The starting design is a nanobody that lies against the helices of a four helix bundle protein from Pedobacter. All structures here are modelled, and the binding outcomes are computed estimates with no measurement behind them.

Target sequence: MIELFSLSNQIKKAADSVNLNIAKGCMGQSKAEFKRLLTYSVRSGLEVVSCLFMASSRNYITELEFKRLYSEYEQLCKMISKLKASL

Starting nanobody: EVQLQASGGGFVQPGGSLRLSCAASGYSISTYSVGWFRQAPGKEREFVSAISSGSGGSTYYADSVKGRFTISRDNSKNTVYLQMNSLRAEDTATYYCAPTIIINGDIFVLGERYWGQGTQVTVSS

Here is the predicted structure of the unmutated complex.
Amino acid sequence: MIELFSLSNQIKKAADSVNLNIAKGCMGQSKAEFKRLLTYSVRSGLEVVSCLFMASSRNYITELEFKRLYSEYEQLCKMISKLKASL
Amino acid sequence: EVQLQASGGGFVQPGGSLRLSCAASGYSISTYSVGWFRQAPGKEREFVSAISSGSGGSTYYADSVKGRFTISRDNSKNTVYLQMNSLRAEDTATYYCAPTIIINGDIFVLGERYWGQGTQVTVSS
Repeated sequence: MIELFSLSNQIKKAADSVNLNIAKGCMGQSKAEFKRLLTYSVRSGLEVVSCLFMASSRNYITELEFKRLYSEYEQLCKMISKLKASL
Repeated sequence: EVQLQASGGGFVQPGGSLRLSCAASGYSISTYSVGWFRQAPGKEREFVSAISSGSGGSTYYADSVKGRFTISRDNSKNTVYLQMNSLRAEDTATYYCAPTIIINGDIFVLGERYWGQGTQVTVSS
């Protein structure tokens, strides 16, 4: 029970960090600053993916939920990485 | 519980060969990527090779091992292999396998907790 709460907080913090850094970048930052924020967003997204493996192995999420979330964050990281490379 | 366990290390003379195995449990190597890493005493852990998901999965190699090492997998055994040929003294290290994700050609480890104890490879006369 306590591990589920702690892991849920880790996932929420990592997910919020992805959104916050993308939003900061869209607020008219320089290209260099935008690239830096996108780098942090990718790292935060990969932290979510790492937490998903722990949550699945501890049966906190179903296999179906794991596959869906993994795919969503993998795709998000790919899109962020492509955006960063285009700047 | 996700576990990737490396085995198959040993002592070998320069120019020799070894095949390492990475047996995975709780982690589908047919669906997800696996990477090999090594660490010599007093040095940082470094990337060796990775294989991406899928039946025809792309392979990746550090420049120092290209042409000498070959990564492969056997989905029926949920096991990844590293065939190491033409071994050199500088290949001496503890070898680890780990879950990875590949983003636009860059290889990332998905968590240090999933590393096993590794397997020692020693190349010496």

Residues are numbered sequentially along each chain, not by an antibody scheme. The binder's Val2, CDR1 residues Tyr27 and Tyr32, and CDR3 residues Leu110 and Tyr114 gather around the target's Phe53. Other CDR3 side chains reach along the bundle to the target's Leu46, Cys77 and Ser81. This design is the initial running best, and all mutations are in the binder.

The first variant combines Y32E, N104R, L110A and R113I. Tyr32 rests on the target's Phe53, Phe66 and Tyr70, Asn104 hydrogen-bonds to its Ser81, Leu110 covers its Val49 and Phe53, and Arg113 lies against its Met54. Under these mutations, predicted binding is far worse. No reliable pose emerges. A carboxylate among aromatic rings is a plausible cost, but the four changes cannot be separated.

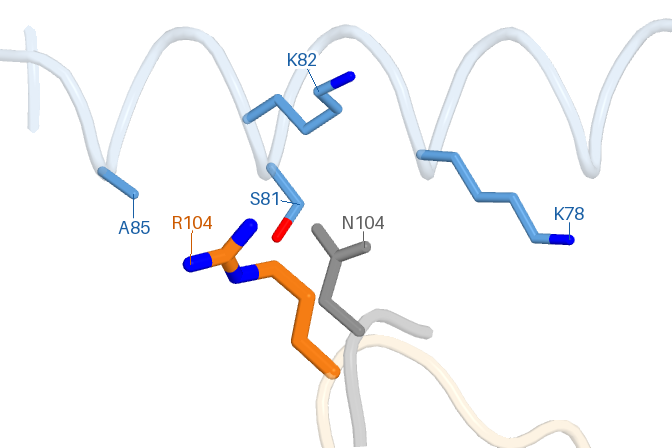
N104R, laid onto the earlier design's pose, near the target's Lys78, Ser81 and Lys82, with the old side chain gray, the new one orange and target residues blue. The close-ups each come from a single predicted structure, whose polar contacts are dashed; the text counts only contacts that most of the models share.

Y32F, N104G, F108D and R113D revisit three of those sites and add Phe108, which contacts the target's Leu46. In the model, this variant looks like a much worse binder than the running best. Its placement is uncertain, so the small loss of Tyr32's hydroxyl cannot be judged apart from two new acidic groups.

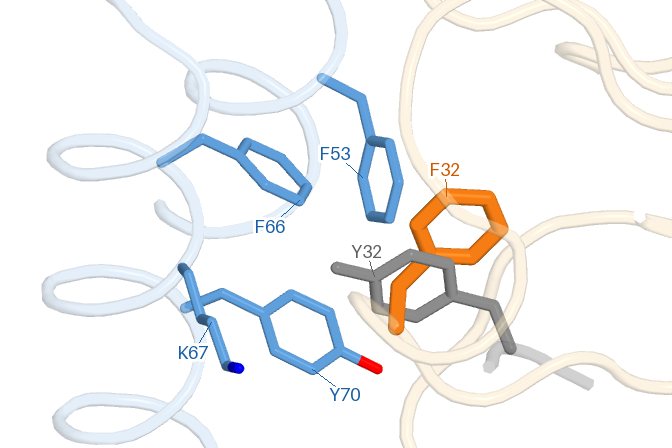
Y32F beside the target's Phe53, Phe66 and Tyr70.

Here Y27F, I102F, F108W and Y114W are examined. Tyr27 and Tyr114 flank the target's Phe53, Tyr114 also bonds to its Met54 backbone, Ile102 grazes its Lys78, and Phe108 meets its Leu46. Predicted binding is greatly diminished, with no dependable pose. Three side chains grow, so crowding is one possible cause.

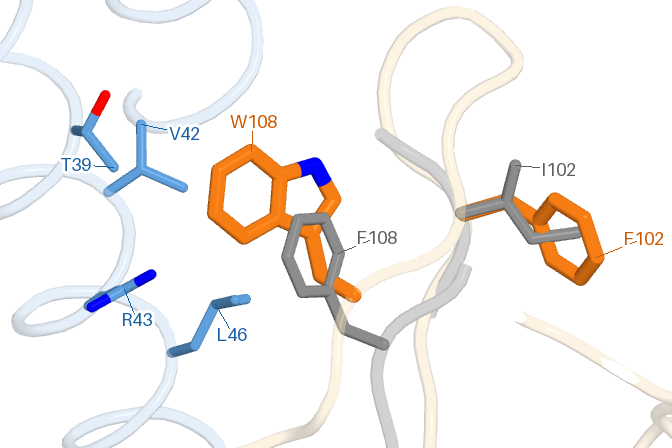
F108W and I102F with the target's Thr39, Val42, Arg43 and Leu46.

I101R and N104L replace an isoleucine lying against the target's Leu46 and Glu74 and the asparagine bonded to its Ser81. Grafting them onto the running best is expected to loosen its grip severely. The complex is poorly defined. Arginine might pair with the glutamate, but it brings charge to a partly nonpolar site, while leucine cannot make a side-chain hydrogen bond.

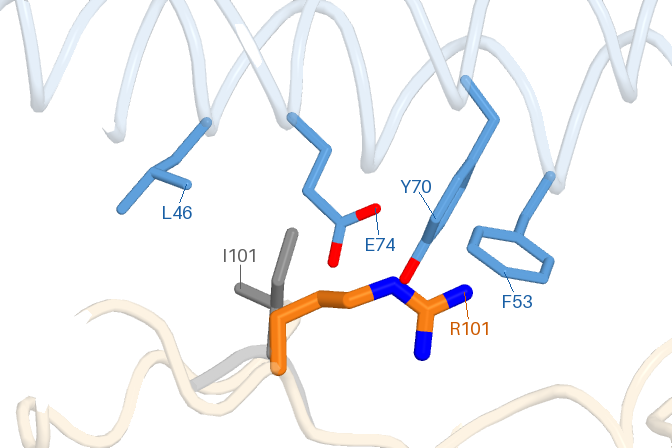
I101R, laid onto the earlier design's pose, among the target's Leu46, Phe53, Tyr70 and Glu74.

Y32L and F108V alter the rings that meet the target's aromatic cluster and its Leu46, respectively. Under this pair, computed binding is far worse, and no trustworthy pose is found. Both replacements are hydrophobic, suggesting that size or shape matters at one site or both.

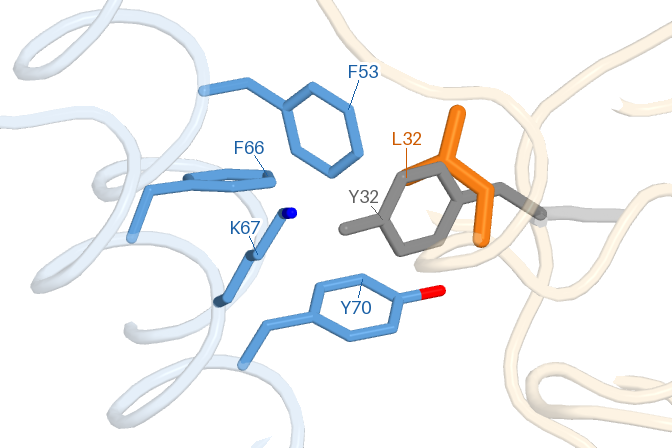
Y32L facing the target's Phe53, Phe66 and Tyr70.

N104G, F108Y, L110P and R113K change CDR3 residues that contact the target's Ser81, Leu46, Val49 through Phe53, and Met54, respectively. This variant is predicted to be a worse binder than the running best. Tyr108 retains the target's Leu46, Pro110 packs on its Ser50 and Phe53, and Lys113 bonds to its Ser57. However, the hydrogen bonds from positions 104 and 114 disappear, and Ile101 trades the target's Glu74 for Val49. Those losses may outweigh the gains.

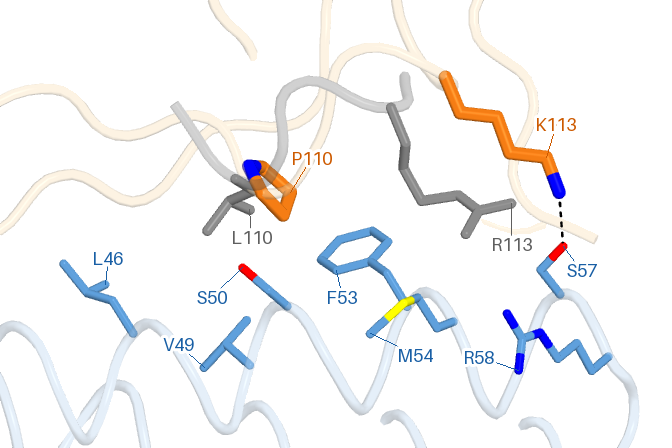
L110P and R113K along the target's Val49, Ser50, Phe53, Met54 and Ser57.

Here F108D is examined alone, removing the ring that lies on the target's Leu46. Modelled binding is sharply diminished, and the pose becomes unreliable. Aspartate is short and costly to strip of water, probably making it a poor partner for leucine. This mutation could suffice to explain the second variant's result.

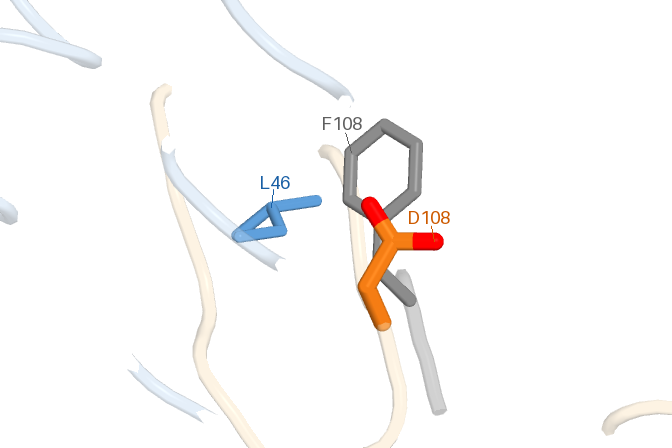
F108D next to the target's Leu46.

I103N and Y114R replace the isoleucine against the target's Cys77 and Lys78 and the tyrosine against its Phe53. Grafting them onto the running best loosens its predicted grip. No pose is convincing, though both mutations put polar groups where nonpolar surfaces met, and either could be responsible.

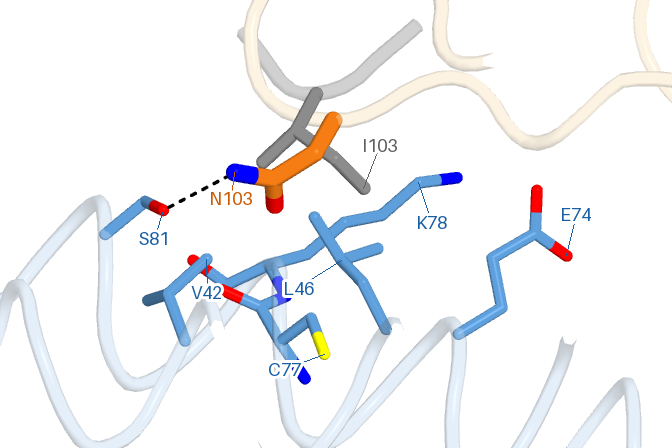
I103N near the target's Cys77, Lys78 and Ser81.

Y27L and Y32W exchange the two CDR1 tyrosines that touch the target's Phe53. Under these mutations, binding is expected to be far worse. Without a credible pose, it is unclear whether the lost ring at 27 or the larger ring at 32 is the difficulty.

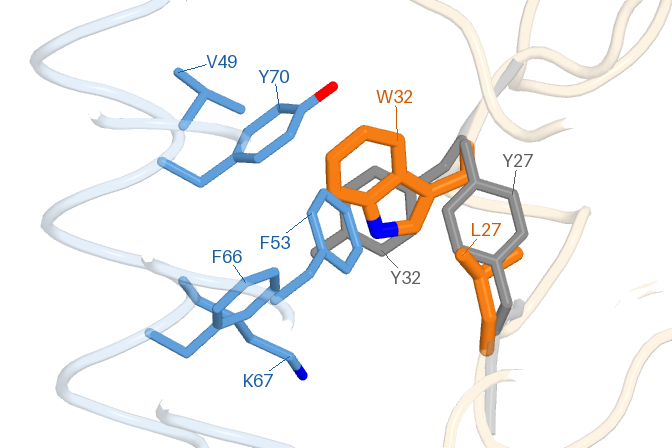
Y32W and Y27L, laid onto the earlier design's pose, around the target's Phe53, Phe66 and Tyr70.

F108Y and E112D modify the ring on the target's Leu46 and a glutamate with no lasting target contact. The modelled variant looks like a better binder than the running best, and takes its place. Tyr108 preserves the packing, and Asp112 still makes no stable contact. The binder's Arg113 now bonds to the target's Ser50 and is no longer near the like charge of its Arg58. That rearrangement may explain the gain, though neither mutation can be credited alone.

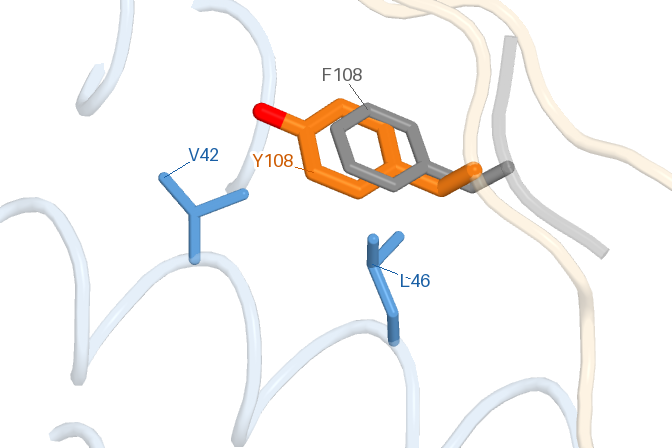
F108Y beside the target's Val42 and Leu46.

Here N104D is examined, at an asparagine now hydrogen-bonded to both the target's Ser81 and its Lys78 backbone. Predicted binding is diminished. Asp104 only brushes the target's Lys78, Ser81 and Lys82. Aspartate lacks the amide's hydrogen-bond donor, and in this pose the nearby lysines apparently do not compensate.

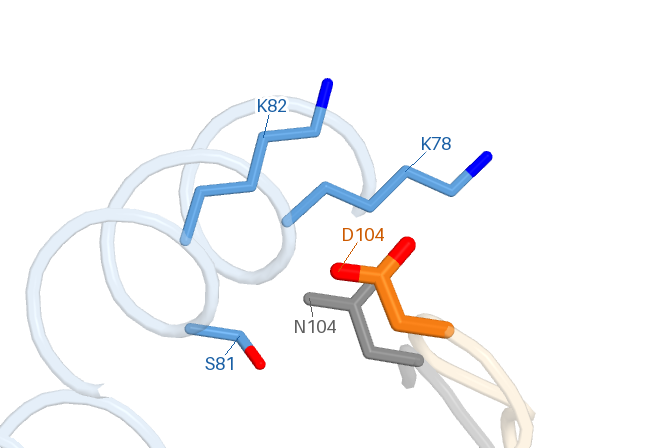
N104D near the target's Lys78, Ser81 and Lys82.

I101F and G111H enlarge the isoleucine against the target's Leu46 and Glu74 and a glycine that skims its Ser50. Grafting them onto the running best greatly loosens its computed grip. The binder has no well-defined placement, perhaps because one or both rings lack room.

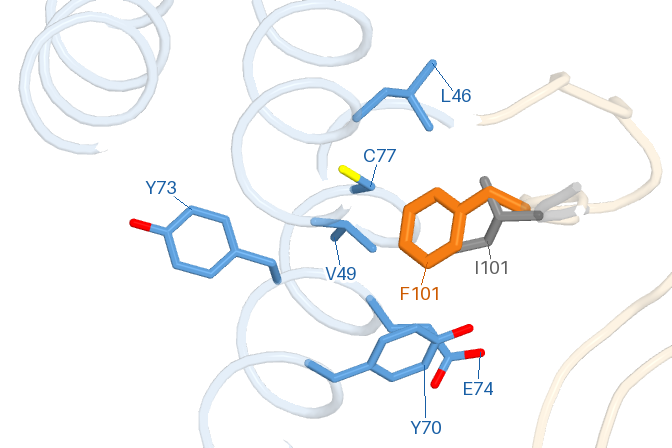
I101F among the target's Leu46, Val49, Tyr70 and Glu74.

L110A shortens a residue that covers the target's Val49 and Phe53 and whose backbone bonds to its Ser50. Under this mutation, predicted binding is far worse, with no reliable pose. A methyl group covers little of the patch, so this version of the interface seems to depend on the leucine's packing.

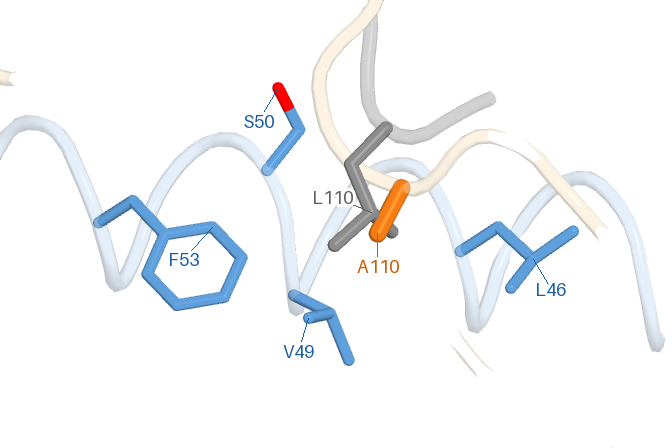
L110A opposite the target's Val49, Ser50 and Phe53.

T100G removes a CDR3 side chain that makes no consistent target contact. The variant is predicted to be a better binder and becomes the running best. The pose shifts, and the Gly100 backbone hydrogen-bonds to the target's Tyr70. The binder's Tyr27 leaves the target's Phe53 to pack on its Ser56 and Glu63 and bond to its Ile61 backbone. Ile101 loses the target's Leu46, and Asn104 its bond to the Lys78 backbone. Glycine's small size and flexibility probably permit this new seating.

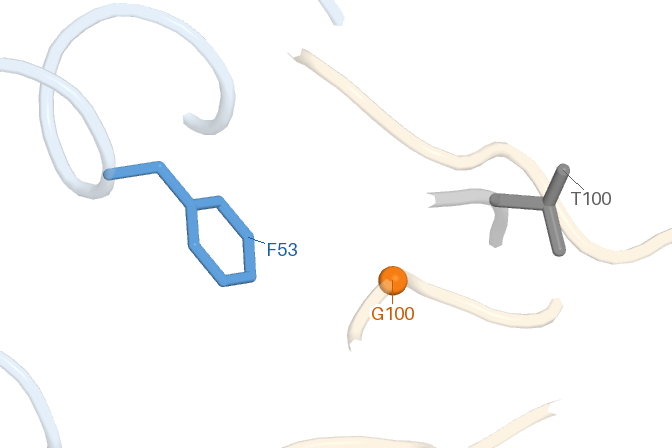
T100G with the target's Phe53.

Here S28T, S33A, N104D and L110P are examined. The Ser28 backbone bonds to the target's Glu63, and Ser33 bonds to its Tyr70 through both backbone and hydroxyl. Asn104 now only grazes the target's Ser81, while Leu110 covers its Val49, Ser50 and Phe53. Modelled binding is enhanced, and all four mutations are carried forward. Thr28 adds a side-chain bond to the target's Glu63, Ala33 keeps the backbone bond, Pro110 retains the target's Ser50 and Phe53, and Tyr32 regains that Phe53. These new CDR1 contacts may drive the gain, though no mutation is isolated. N104D is probably tolerated now because the asparagine's bonds were already gone.

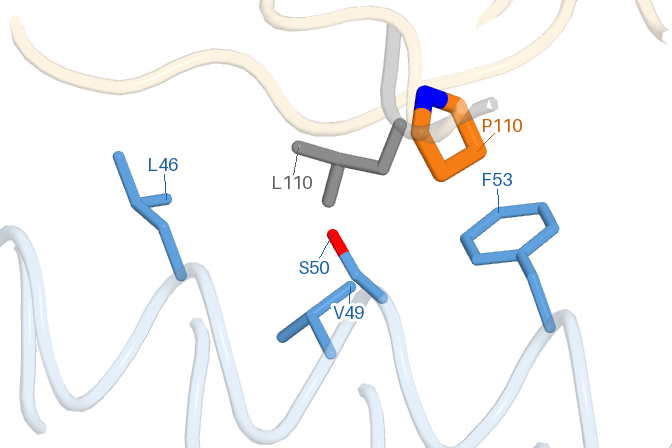
L110P against the target's Val49, Ser50 and Phe53.

T31D and P110A replace a threonine that bonds to the target's Glu63 and packs on its Phe66 and Lys67, and the proline on its Ser50 and Phe53. Grafting them onto the running best leaves its predicted grip about the same, so they are not kept. Asp31 forms a salt bridge with the target's Lys67 but sits near its Glu63, and attraction and repulsion may cancel. Ala110 touches the target's Phe53 and bonds through its backbone to Ser50. Its tolerance here suggests that the shifted pose relies less on bulk at 110.

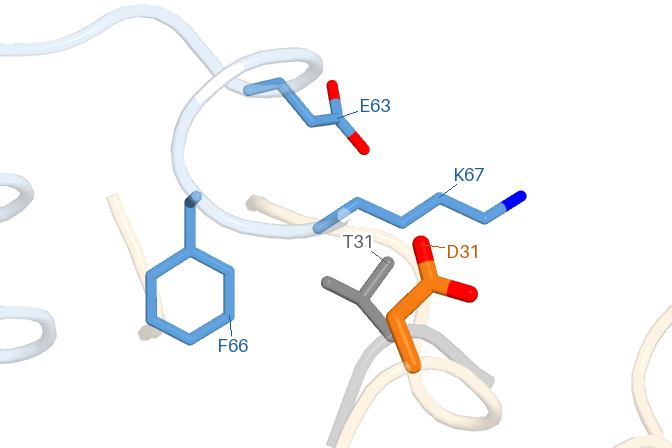
T31D near the target's Glu63, Phe66 and Lys67.

D104G removes a side chain that scarcely reaches the target's Ser81. In the model, this variant looks like neither a better nor a worse binder, and the running best stands. Glycine's contact is equally marginal, consistent with this position now contributing little.

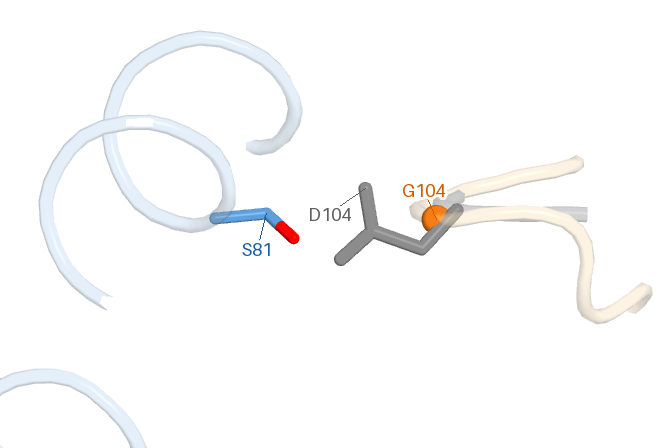
D104G beside the target's Ser81.

Here T31I is examined, at the threonine bonded to the target's Glu63. Computed binding is essentially unaffected, and threonine stays. Ile31 packs on the target's Glu63, Phe66 and Lys67, while the binder's Ser53 loses its packing on the target's Tyr70. Added nonpolar contact may offset the missing hydrogen bond.

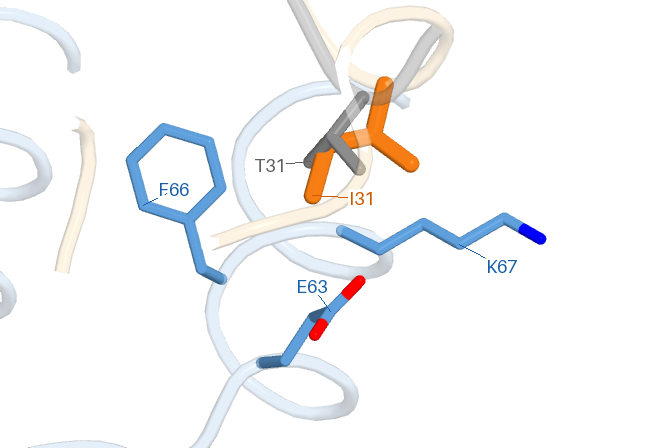
T31I against the target's Glu63, Phe66 and Lys67.

The best design overall carries S28T, S33A, T100G, N104D, F108Y, L110P and E112D. It is predicted to bind far better than the start, although its modelled interface is only moderately certain.

Final nanobody: EVQLQASGGGFVQPGGSLRLSCAASGYTISTYAVGWFRQAPGKEREFVSAISSGSGGSTYYADSVKGRFTISRDNSKNTVYLQMNSLRAEDTATYYCAPGIIIDGDIYVPGDRYWGQGTQVTVSS

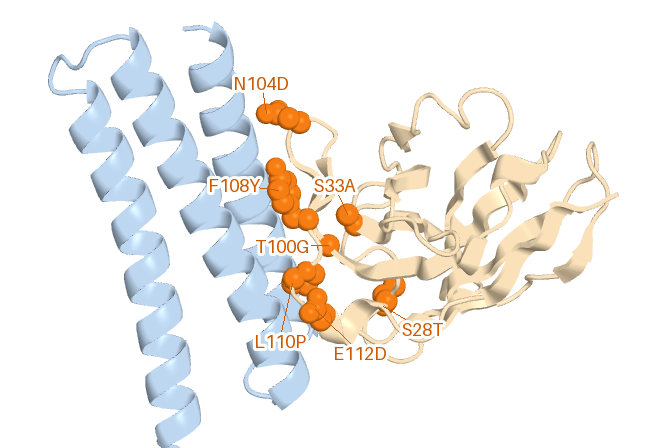
The whole final complex, with the target pale blue, the binder pale orange and side chains that differ from the start as orange spheres.

The predictions favor a binder that surrounds the target's Phe53 with nonpolar surface, supplied here by Val2, Tyr32, Pro99, Pro110 and Tyr114, and covers its Leu46 with an aromatic ring at 108. Isoleucines at 101 and 103 meet the target's Val49 and Cys77, and every variant replacing either fares worse, as does every one replacing Tyr32, though always alongside other mutations. Glycine at 100 suits a backbone bond to the target's Tyr70, while Tyr27, Thr28 and Thr31 supply packing and hydrogen bonds around its Glu63. Positions 31, 104 and 110 appear tolerant in the final pose, although the last two were sensitive before the shift. The predictions argue against an acidic group facing the target's Leu46 and, less directly, against adding charge or bulk at the other nonpolar contacts.